User: A glutamate lies beside a hydrophobic patch on the strands of my target, the chaperone NapD from Xanthomonadales.

The target sequence: MSQPGDDELHIASFVIQHRIDAAEGLATAIAASPELELAIPGETRSVVLCESADRYAVMDRIEQLRAVPGVLNVLLVYHHAEPRDALEAEVEARPETNLAGVHP

The starting nanobody: EVQLVESGGGVVQPGGSLRLSCAASGSTFIILMVYWYRQAAGIERELIATIRKGGVTRYVDSVKGRFTISRDNSENTMYLQMNSLRAEDTGLYYCAALAEVGEPIPDYWGQGTLVTVSS

The predicted pose of the binder on its target:
């Protein structure tokens, strides 16, 4: 049970089963959510990572994804929680995803 | 299956540096998240750093500014650069990874590499 105002880092992974025509809409919805990352895009099966402040937010993201047109199922396949004040993000100014030196 | 093998541990003086490596191998996998843990004798294993596939990193306060987690996606190798080492950093360091292998996504663990910080 989370304490009121307790900051926990919840790390979760979802497997999303969806129609082919939902893949683009799903990717767009995920890109708009800072807590989510489309880790493995697929035609009918995609893997999503979620980092969130509490377990309720993880559930909210699952409900959000279930509401995307053409999503058939959202399966929580991994969930881990750590105290947030023990794990702080470094300054987030770095473009880690494109670090290969092509983007000075 | 995914295998993780840590290397780079050793004995170092306070204030020194070490770079730990974690090499992932196996058939068809994609690493989603990498964790570094450490465990001192008689103490519970402590998560100290994470990096997710999208590149976001996180650290516990005790290592923030001194340790840097990174990964080389092209070689499935993950690193922990440890600077300004202190005696309390002594312990067995483990990498763990959350990896997609075509099934529900389990985490995988290495066997650990020993870091000793002593004067």
């Amino acid at each position: 049970m989370s304490q009121p105002g307790d900051d926990e880092l919840h790390i979760a992974s979802f497997v999303i089963q969806h129609r082919i025509d939902a893949a683009e809409g799903l990717a767009t919805a995920i890109a708009a959510s800072p807590e989510l990352e489309l880790a493995i895009p697929g035609e009918t099966r995609s893997v999503v990572l979620c980092e969130s402040a509490d377990r309720y937010a993880v559930m909210d993201r699952i409900e959000q994804l279930r509401a995307v047109p053409g999503v058939l199922n959202v399966l929580l396949v991994y969930h881990h929680a750590e105290p947030r004040d023990a794990l702080e993000a470094e300054v987030e100014a770095r473009p880690e995803t494109n670090l290969a030196g092509v983007h000075p | 299956e995914v295998q993780l093998v840590e290397s780079g541990g050793g004995v170092v003086q306070p204030g020194g540096s070490l770079r730990l490596s974690c090499a992932a191998s196996g058939s068809t996998f994609i690493i989603l998240m990498v964790y570094w843990y450490r465990q001192a004798a008689g103490i519970e294993r402590e998560l100290i750093a994470t990096i997710r596939k999208g590149g976001v990193t996180r650290y516990v306060d005790s290592v923030k500014g001194r340790f840097t987690i990174s990964r080389d996606n092209s070689e499935n190798t993950m690193y922990l650069q440890m600077n300004s080492l202190r005696a309390e950093d002594t312990g067995l360091y483990y990498c763990a990874a959350l990896a997609e292998v075509g099934e529900p996504i389990p985490d995988y663990w290495g066997q650990g590499t020993l870091v000793t910080v002593s004067s």

How do they meet?

Expert: That glutamate, target Glu51, forms salt bridges with binder Arg52 and Arg58, while the binder's CDR1 loop covers target Ile11, Ile40 and Leu49. Every structure and binding outcome here is computed, not measured. Numbering runs sequentially along each chain, without an antibody scheme.

User: The first trial changes the binder's valine 56 to lysine, arginine 58 to asparagine and glutamate 100 to leucine. Val56 grazes the target, while Arg58 and Glu100 pair with target Glu51 and Arg45. Can this variant out-bind the parent sequence, our best so far?

Expert: No, it is predicted to fall short. No reliable pose emerges, possibly because two salt bridges disappear together.

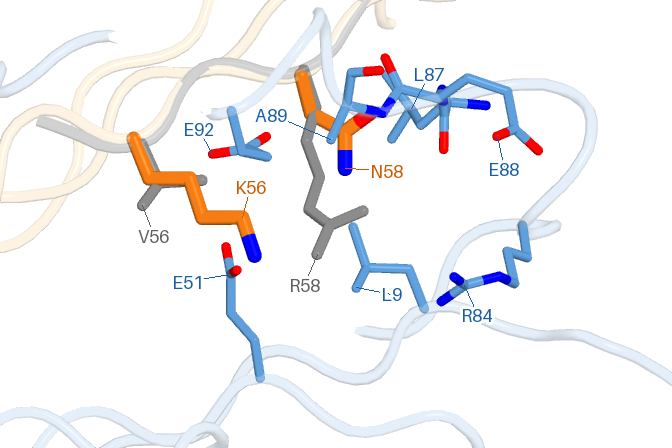
Arginine 58 to asparagine and valine 56 to lysine, overlaid on the earlier pose near target Glu51, with old side chains gray, new ones orange and target residues blue. These views use one predicted model apiece and draw its polar contacts as dashes; some don't hold up in repeat predictions, and the text doesn't count them.

User: What would you expect from valine 56 to lysine with glutamate 103 to glutamine? Glu103 only brushes target Arg45.

Expert: Probably no change in predicted binding, so the parent sequence stays. Lys56 gains a salt bridge to target Glu90, with no evident benefit.

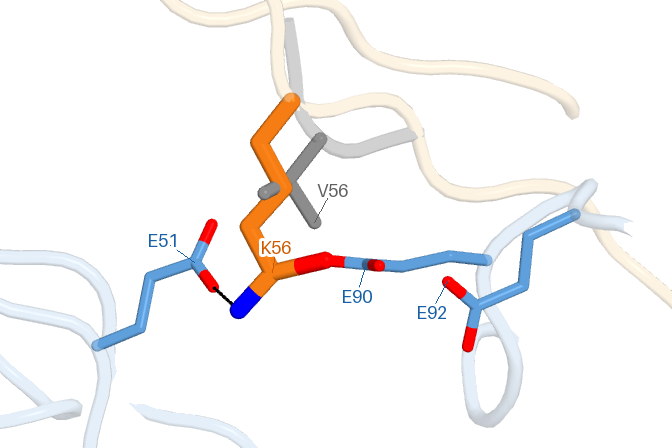
Valine 56 to lysine, near target Glu51, Glu90 and Glu92.

User: Does threonine 28 to aspartate with glutamate 100 to aspartate tend to improve or spoil binding? Thr28 has no lasting contact; Glu100 meets target Ile40 and Arg45.

Expert: It tends to improve predicted binding, and both substitutions are kept. Asp100 preserves those contacts in a shifted pose, where binder Lys64 pairs with target Glu88 and the binder's Gly102 backbone bonds to target Arg45. These additions may explain the gain.

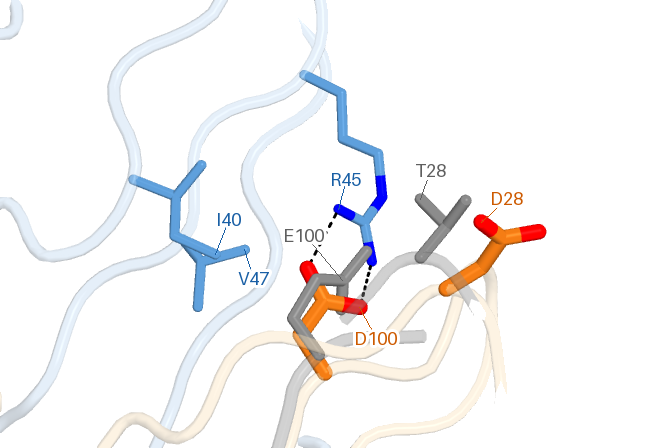
Glutamate 100 to aspartate and threonine 28 to aspartate, with target Ile40 and Arg45.

User: Do isoleucine 30 to threonine and valine 34 to alanine leave affinity intact? Ile30 rests on target Ile40; Val34 has no regular partner.

Expert: No, predicted affinity drops sharply, and the pose becomes uncertain. The old contacts do not explain so large a loss.

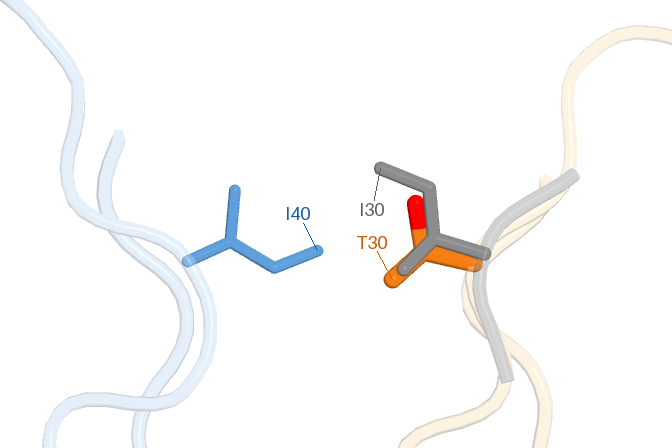
Isoleucine 30 to threonine, overlaid on the earlier pose beside target Ile40.

User: Can isoleucine 30 to threonine, methionine 33 to leucine and glutamate 103 to glycine together beat the parent sequence? Ile30 touches target Ile40, Met33 target Ile11 and Glu51, and Glu103, faintly, target Arg45.

Expert: No, modelled binding falls short. Thr30 and Leu33 retain target Ile40 and Ile11, and Gly103 takes over the backbone bond to target Arg45. The pose shifts and binder Leu32 leaves target Leu49, perhaps leaving it less well covered.

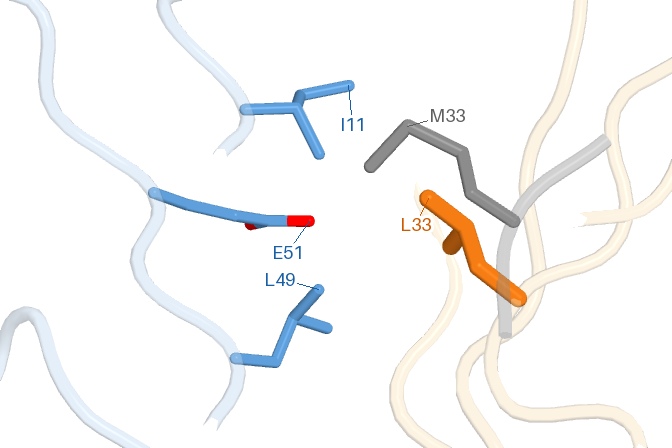
Methionine 33 to leucine, near target Ile11, Leu49 and Glu51.

User: What should methionine 33 to leucine, valine 34 to alanine and proline 106 to aspartate do to binding? Only Met33 has consistent contacts, with target Ile11 and Glu51.

Expert: Probably strengthen it, by prediction, so all three carry forward. In a shifted pose, Leu33 covers target Ile11 and Leu49, and Asp106 skims target Tyr78. Leucine plausibly suits that hydrophobic pair, but the previous trial suggests its effect depends on the accompanying substitutions.

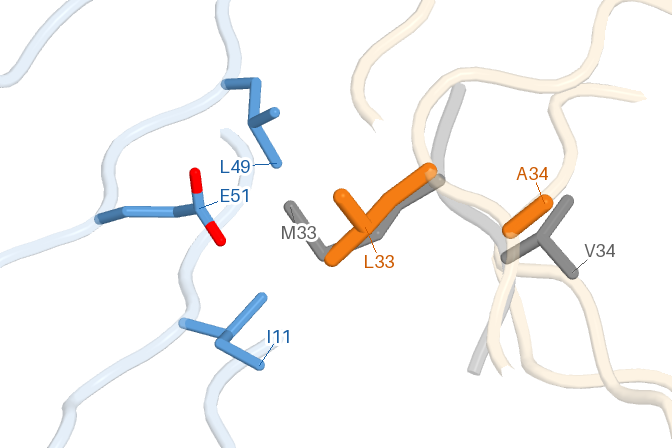
Methionine 33 to leucine and valine 34 to alanine, with target Ile11 and Leu49.

User: Do leucine 33 to alanine, threonine 57 to serine and aspartate 100 to leucine improve or spoil binding? Leu33 covers that pair, Thr57 bonds backbone to backbone with target Glu90, and Asp100 pairs with target Arg45.

Expert: They are predicted to spoil it badly, leaving no convincing pose. Losing both hydrophobic bulk and a charge partner is a likely cause.

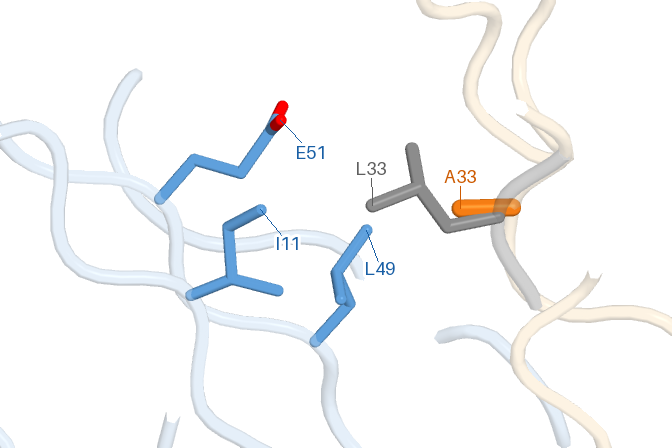
Leucine 33 to alanine, overlaid on the earlier pose near target Ile11 and Leu49.

User: Does affinity survive isoleucine 31 to valine, valine 56 to isoleucine and glutamate 103 to aspartate? Ile31 lacks stable contacts, Val56 grazes target Glu90, and Glu103 now pairs with target Arg45.

Expert: Yes, computed affinity is about the same, and the parent sequence stays. Asp103 loses the salt bridge, suggesting it is dispensable, and Ile56 remains peripheral.

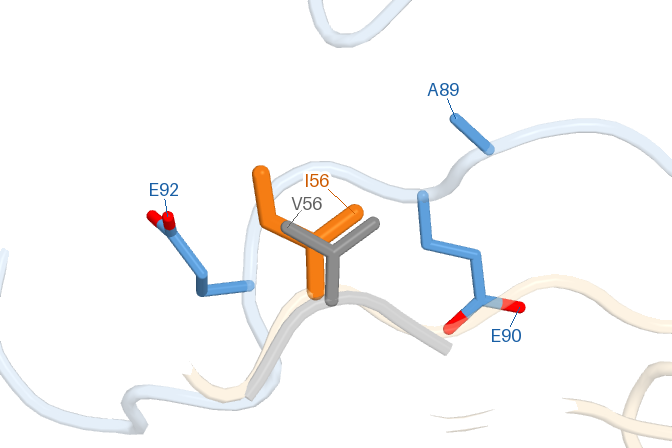
Valine 56 to isoleucine, near target Ala89 and Glu90.

User: Can a variant with threonine 50 to leucine, arginine 58 to phenylalanine and tyrosine 59 to arginine out-bind the parent sequence? Thr50 brushes target Glu51, Arg58 pairs with it, and Tyr59 shares a backbone bond with target Glu88.

Expert: No, it is predicted to fall far short, with no dependable pose. Hydrophobic groups may be poor replacements for the polar neighbours of target Glu51.

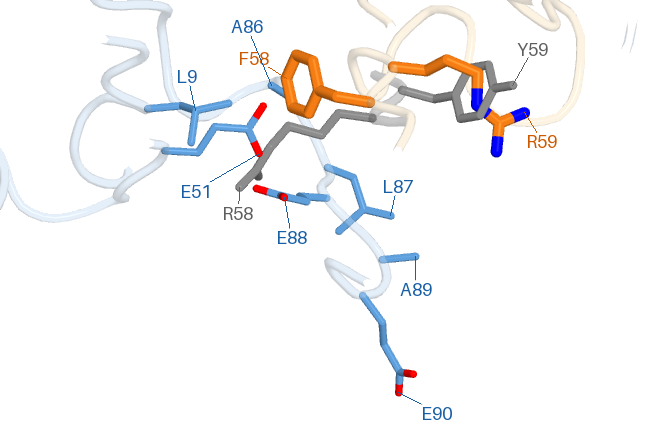
Arginine 58 to phenylalanine and tyrosine 59 to arginine, near target Leu9, Glu51 and Glu88.

User: What would tyrosine 59 to histidine, glycine 102 to tryptophan and isoleucine 105 to tyrosine do? Tyr59 meets target Glu88 and Glu90, Gly102 now has no firm contact, and Ile105 lies against target Val47 and Val77.

Expert: Probably weaken binding greatly, the predictions say. No trustworthy pose remains; the larger rings may crowd the binder's CDR3 loop against the target.

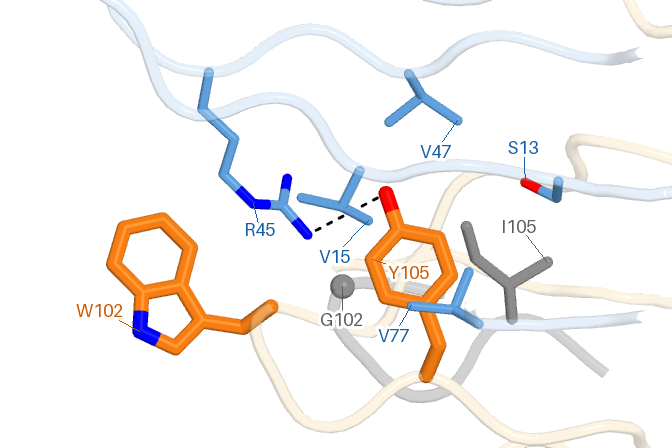
Isoleucine 105 to tyrosine and glycine 102 to tryptophan, near target Arg45, Val47 and Val77.

User: Do arginine 52 to leucine, arginine 58 to leucine and tyrosine 59 to histidine help or spoil binding? Both arginines pair with target Glu51, while Tyr59 leans on target Glu90.

Expert: They spoil predicted binding severely. The binder has no clear placement, plausibly because target Glu51 loses both positive partners.

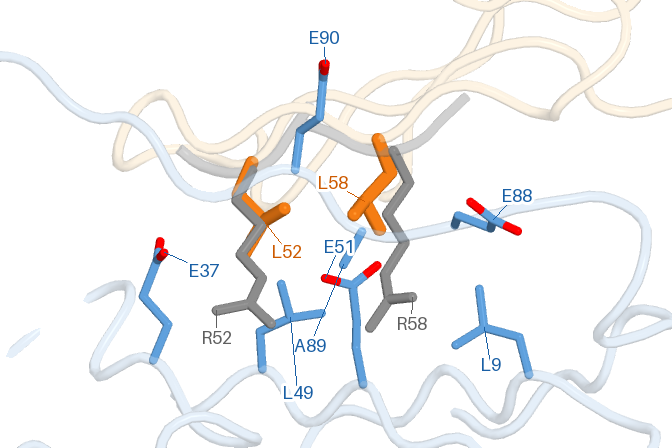
Arginine 52 to leucine and arginine 58 to leucine, overlaid on the earlier pose near target Glu37 and Glu51.

User: Do isoleucine 30 to threonine, valine 56 to isoleucine and glutamate 103 to glycine leave affinity intact? The old residues respectively touch target Ile40, graze target Glu90 and pair with target Arg45.

Expert: No, predicted affinity actually increases, making this the parent sequence. Thr30 still touches target Ile40, but the pose shifts, shedding that salt bridge and the backbone bonds to target Glu88 and Glu90. The contacts do not explain the gain.

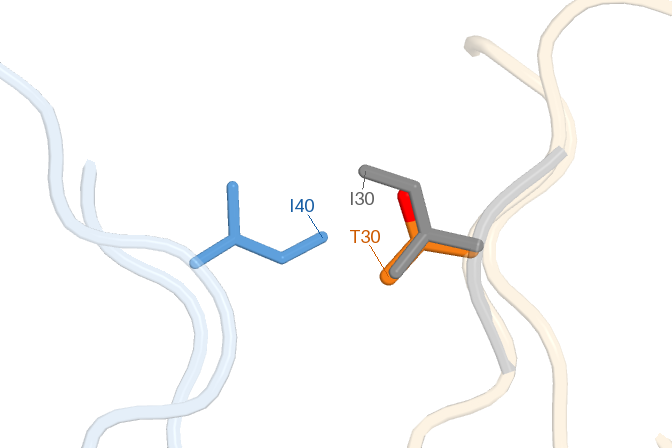
Isoleucine 30 to threonine beside target Ile40, with the old binder overlaid on the new pose.

User: Can tyrosine 35 to phenylalanine with aspartate 100 to glutamate out-bind that design? Tyr35 rests on target Ile11; Asp100 touches target Ile40 but now lacks its salt bridge.

Expert: Yes, it is predicted to, and both are kept. Phe35 holds target Ile11 as the pose shifts. Glu100 regains the bridge to target Arg45, which also bonds to the binder's Gly103 backbone. Glutamate's reach may suit this pose, though aspartate accompanies an earlier gain and neither substitution is tested alone.

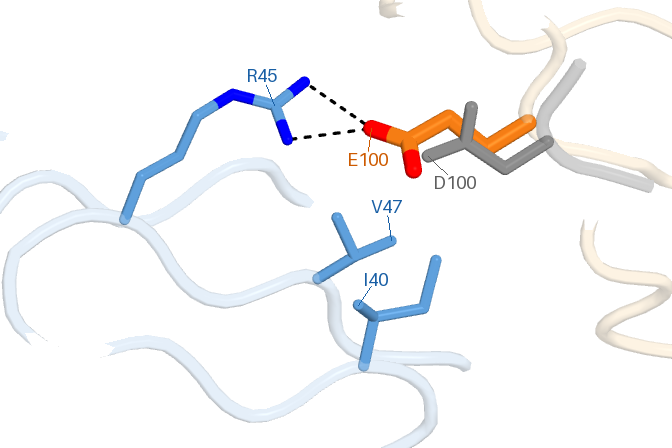
Aspartate 100 to glutamate, near target Ile40 and Arg45.

User: What do you expect from arginine 52 to lysine and glutamate 100 to tyrosine? Arg52 pairs with target Glu51 and bonds to the target's Pro34 backbone; Glu100 pairs with target Arg45.

Expert: Probably much weaker binding, as modelled. Lys52 keeps its salt bridge but loses the backbone bond, and Tyr100 lies on target Ile40 and Val47 with no charge pairing. The pose shifts, and binder Thr50 loses a hydrogen bond to target Glu51. These polar losses may outweigh the added packing.

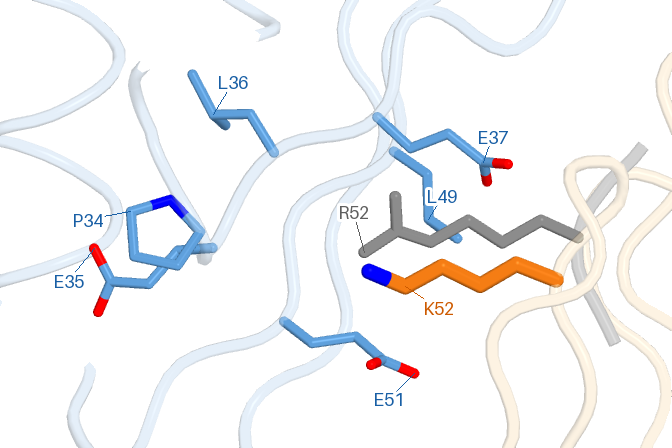
Arginine 52 to lysine, near target Pro34, Glu37 and Glu51.

User: Do leucine 33 to alanine, arginine 58 to asparagine and glutamate 100 to leucine tend to improve or spoil binding? Leu33 covers target Ile11 and Leu49; the others pair with target Glu51 and Arg45.

Expert: They are expected to spoil it heavily. No credible pose results, probably because packing and two salt bridges go at once.

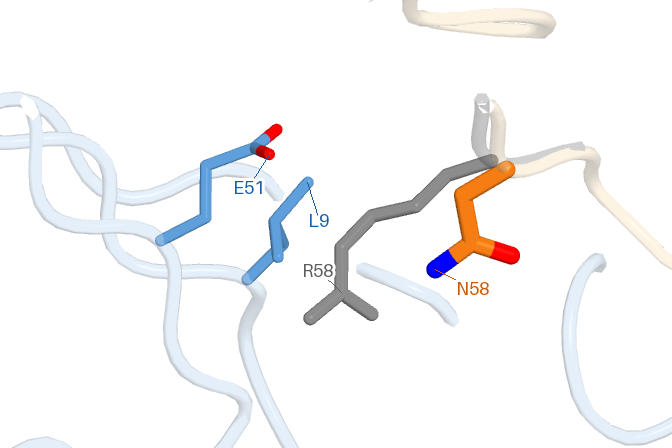
Arginine 58 to asparagine, overlaid on the earlier pose near target Leu9 and Glu51.

User: Do arginine 52 to lysine and isoleucine 105 to tyrosine leave affinity intact? Arg52 links target Pro34 and Glu51; Ile105 sits against target Val47 and Val77.

Expert: No, predicted affinity drops steeply, and the pose is unresolved. Lysine offers fewer hydrogen bonds and tyrosine may be too bulky, but their effects cannot be separated.

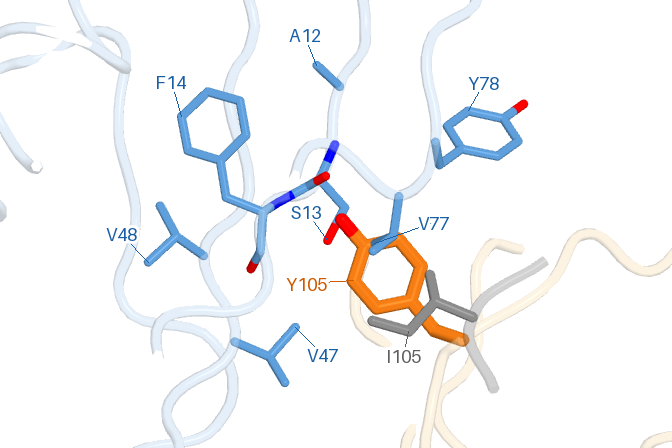
Isoleucine 105 to tyrosine, overlaid on the earlier pose near target Val47 and Val77.

User: Which design comes out best?

Expert: The parent sequence now standing, predicted to bind far better than the start: EVQLVESGGGVVQPGGSLRLSCAASGSDFTILLAFWYRQAAGIERELIATIRKGGITRYVDSVKGRFTISRDNSENTMYLQMNSLRAEDTGLYYCAALAEVGGPIDDYWGQGTLVTVSS

It carries Asp28, Thr30, Leu33, Ala34, Phe35, Ile56, Gly103 and Asp106, and its interface is modelled with confidence.

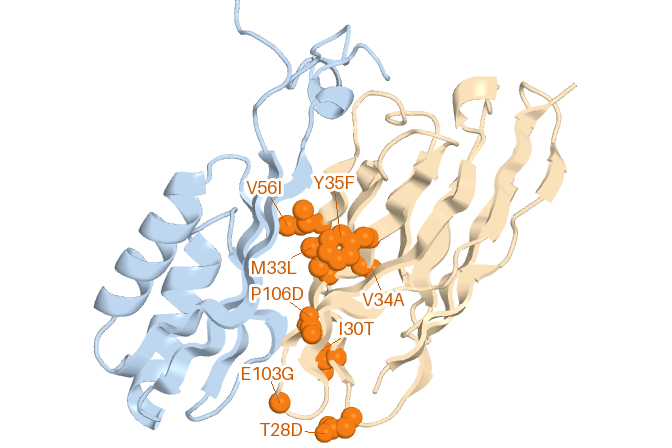
The final complex, with the target pale blue, the binder pale orange and side chains that differ from the start as orange spheres.

User: What does this target want from a binder?

Expert: The predictions favor arginines at binder positions 52 and 58 around target Glu51, and an acidic residue at 100 facing target Arg45. They also favor hydrophobic packing: leucine at 33 over target Ile11 and Leu49, an aromatic ring at 35 on target Ile11, and isoleucine at 105 against target Val47 and Val77. Binder positions 56 and 103 are more permissive.

Because substitutions come in groups, these preferences are inferences. The predictions argue against replacing either arginine, removing the charge at 100, shrinking 33 to alanine or putting tyrosine at 105.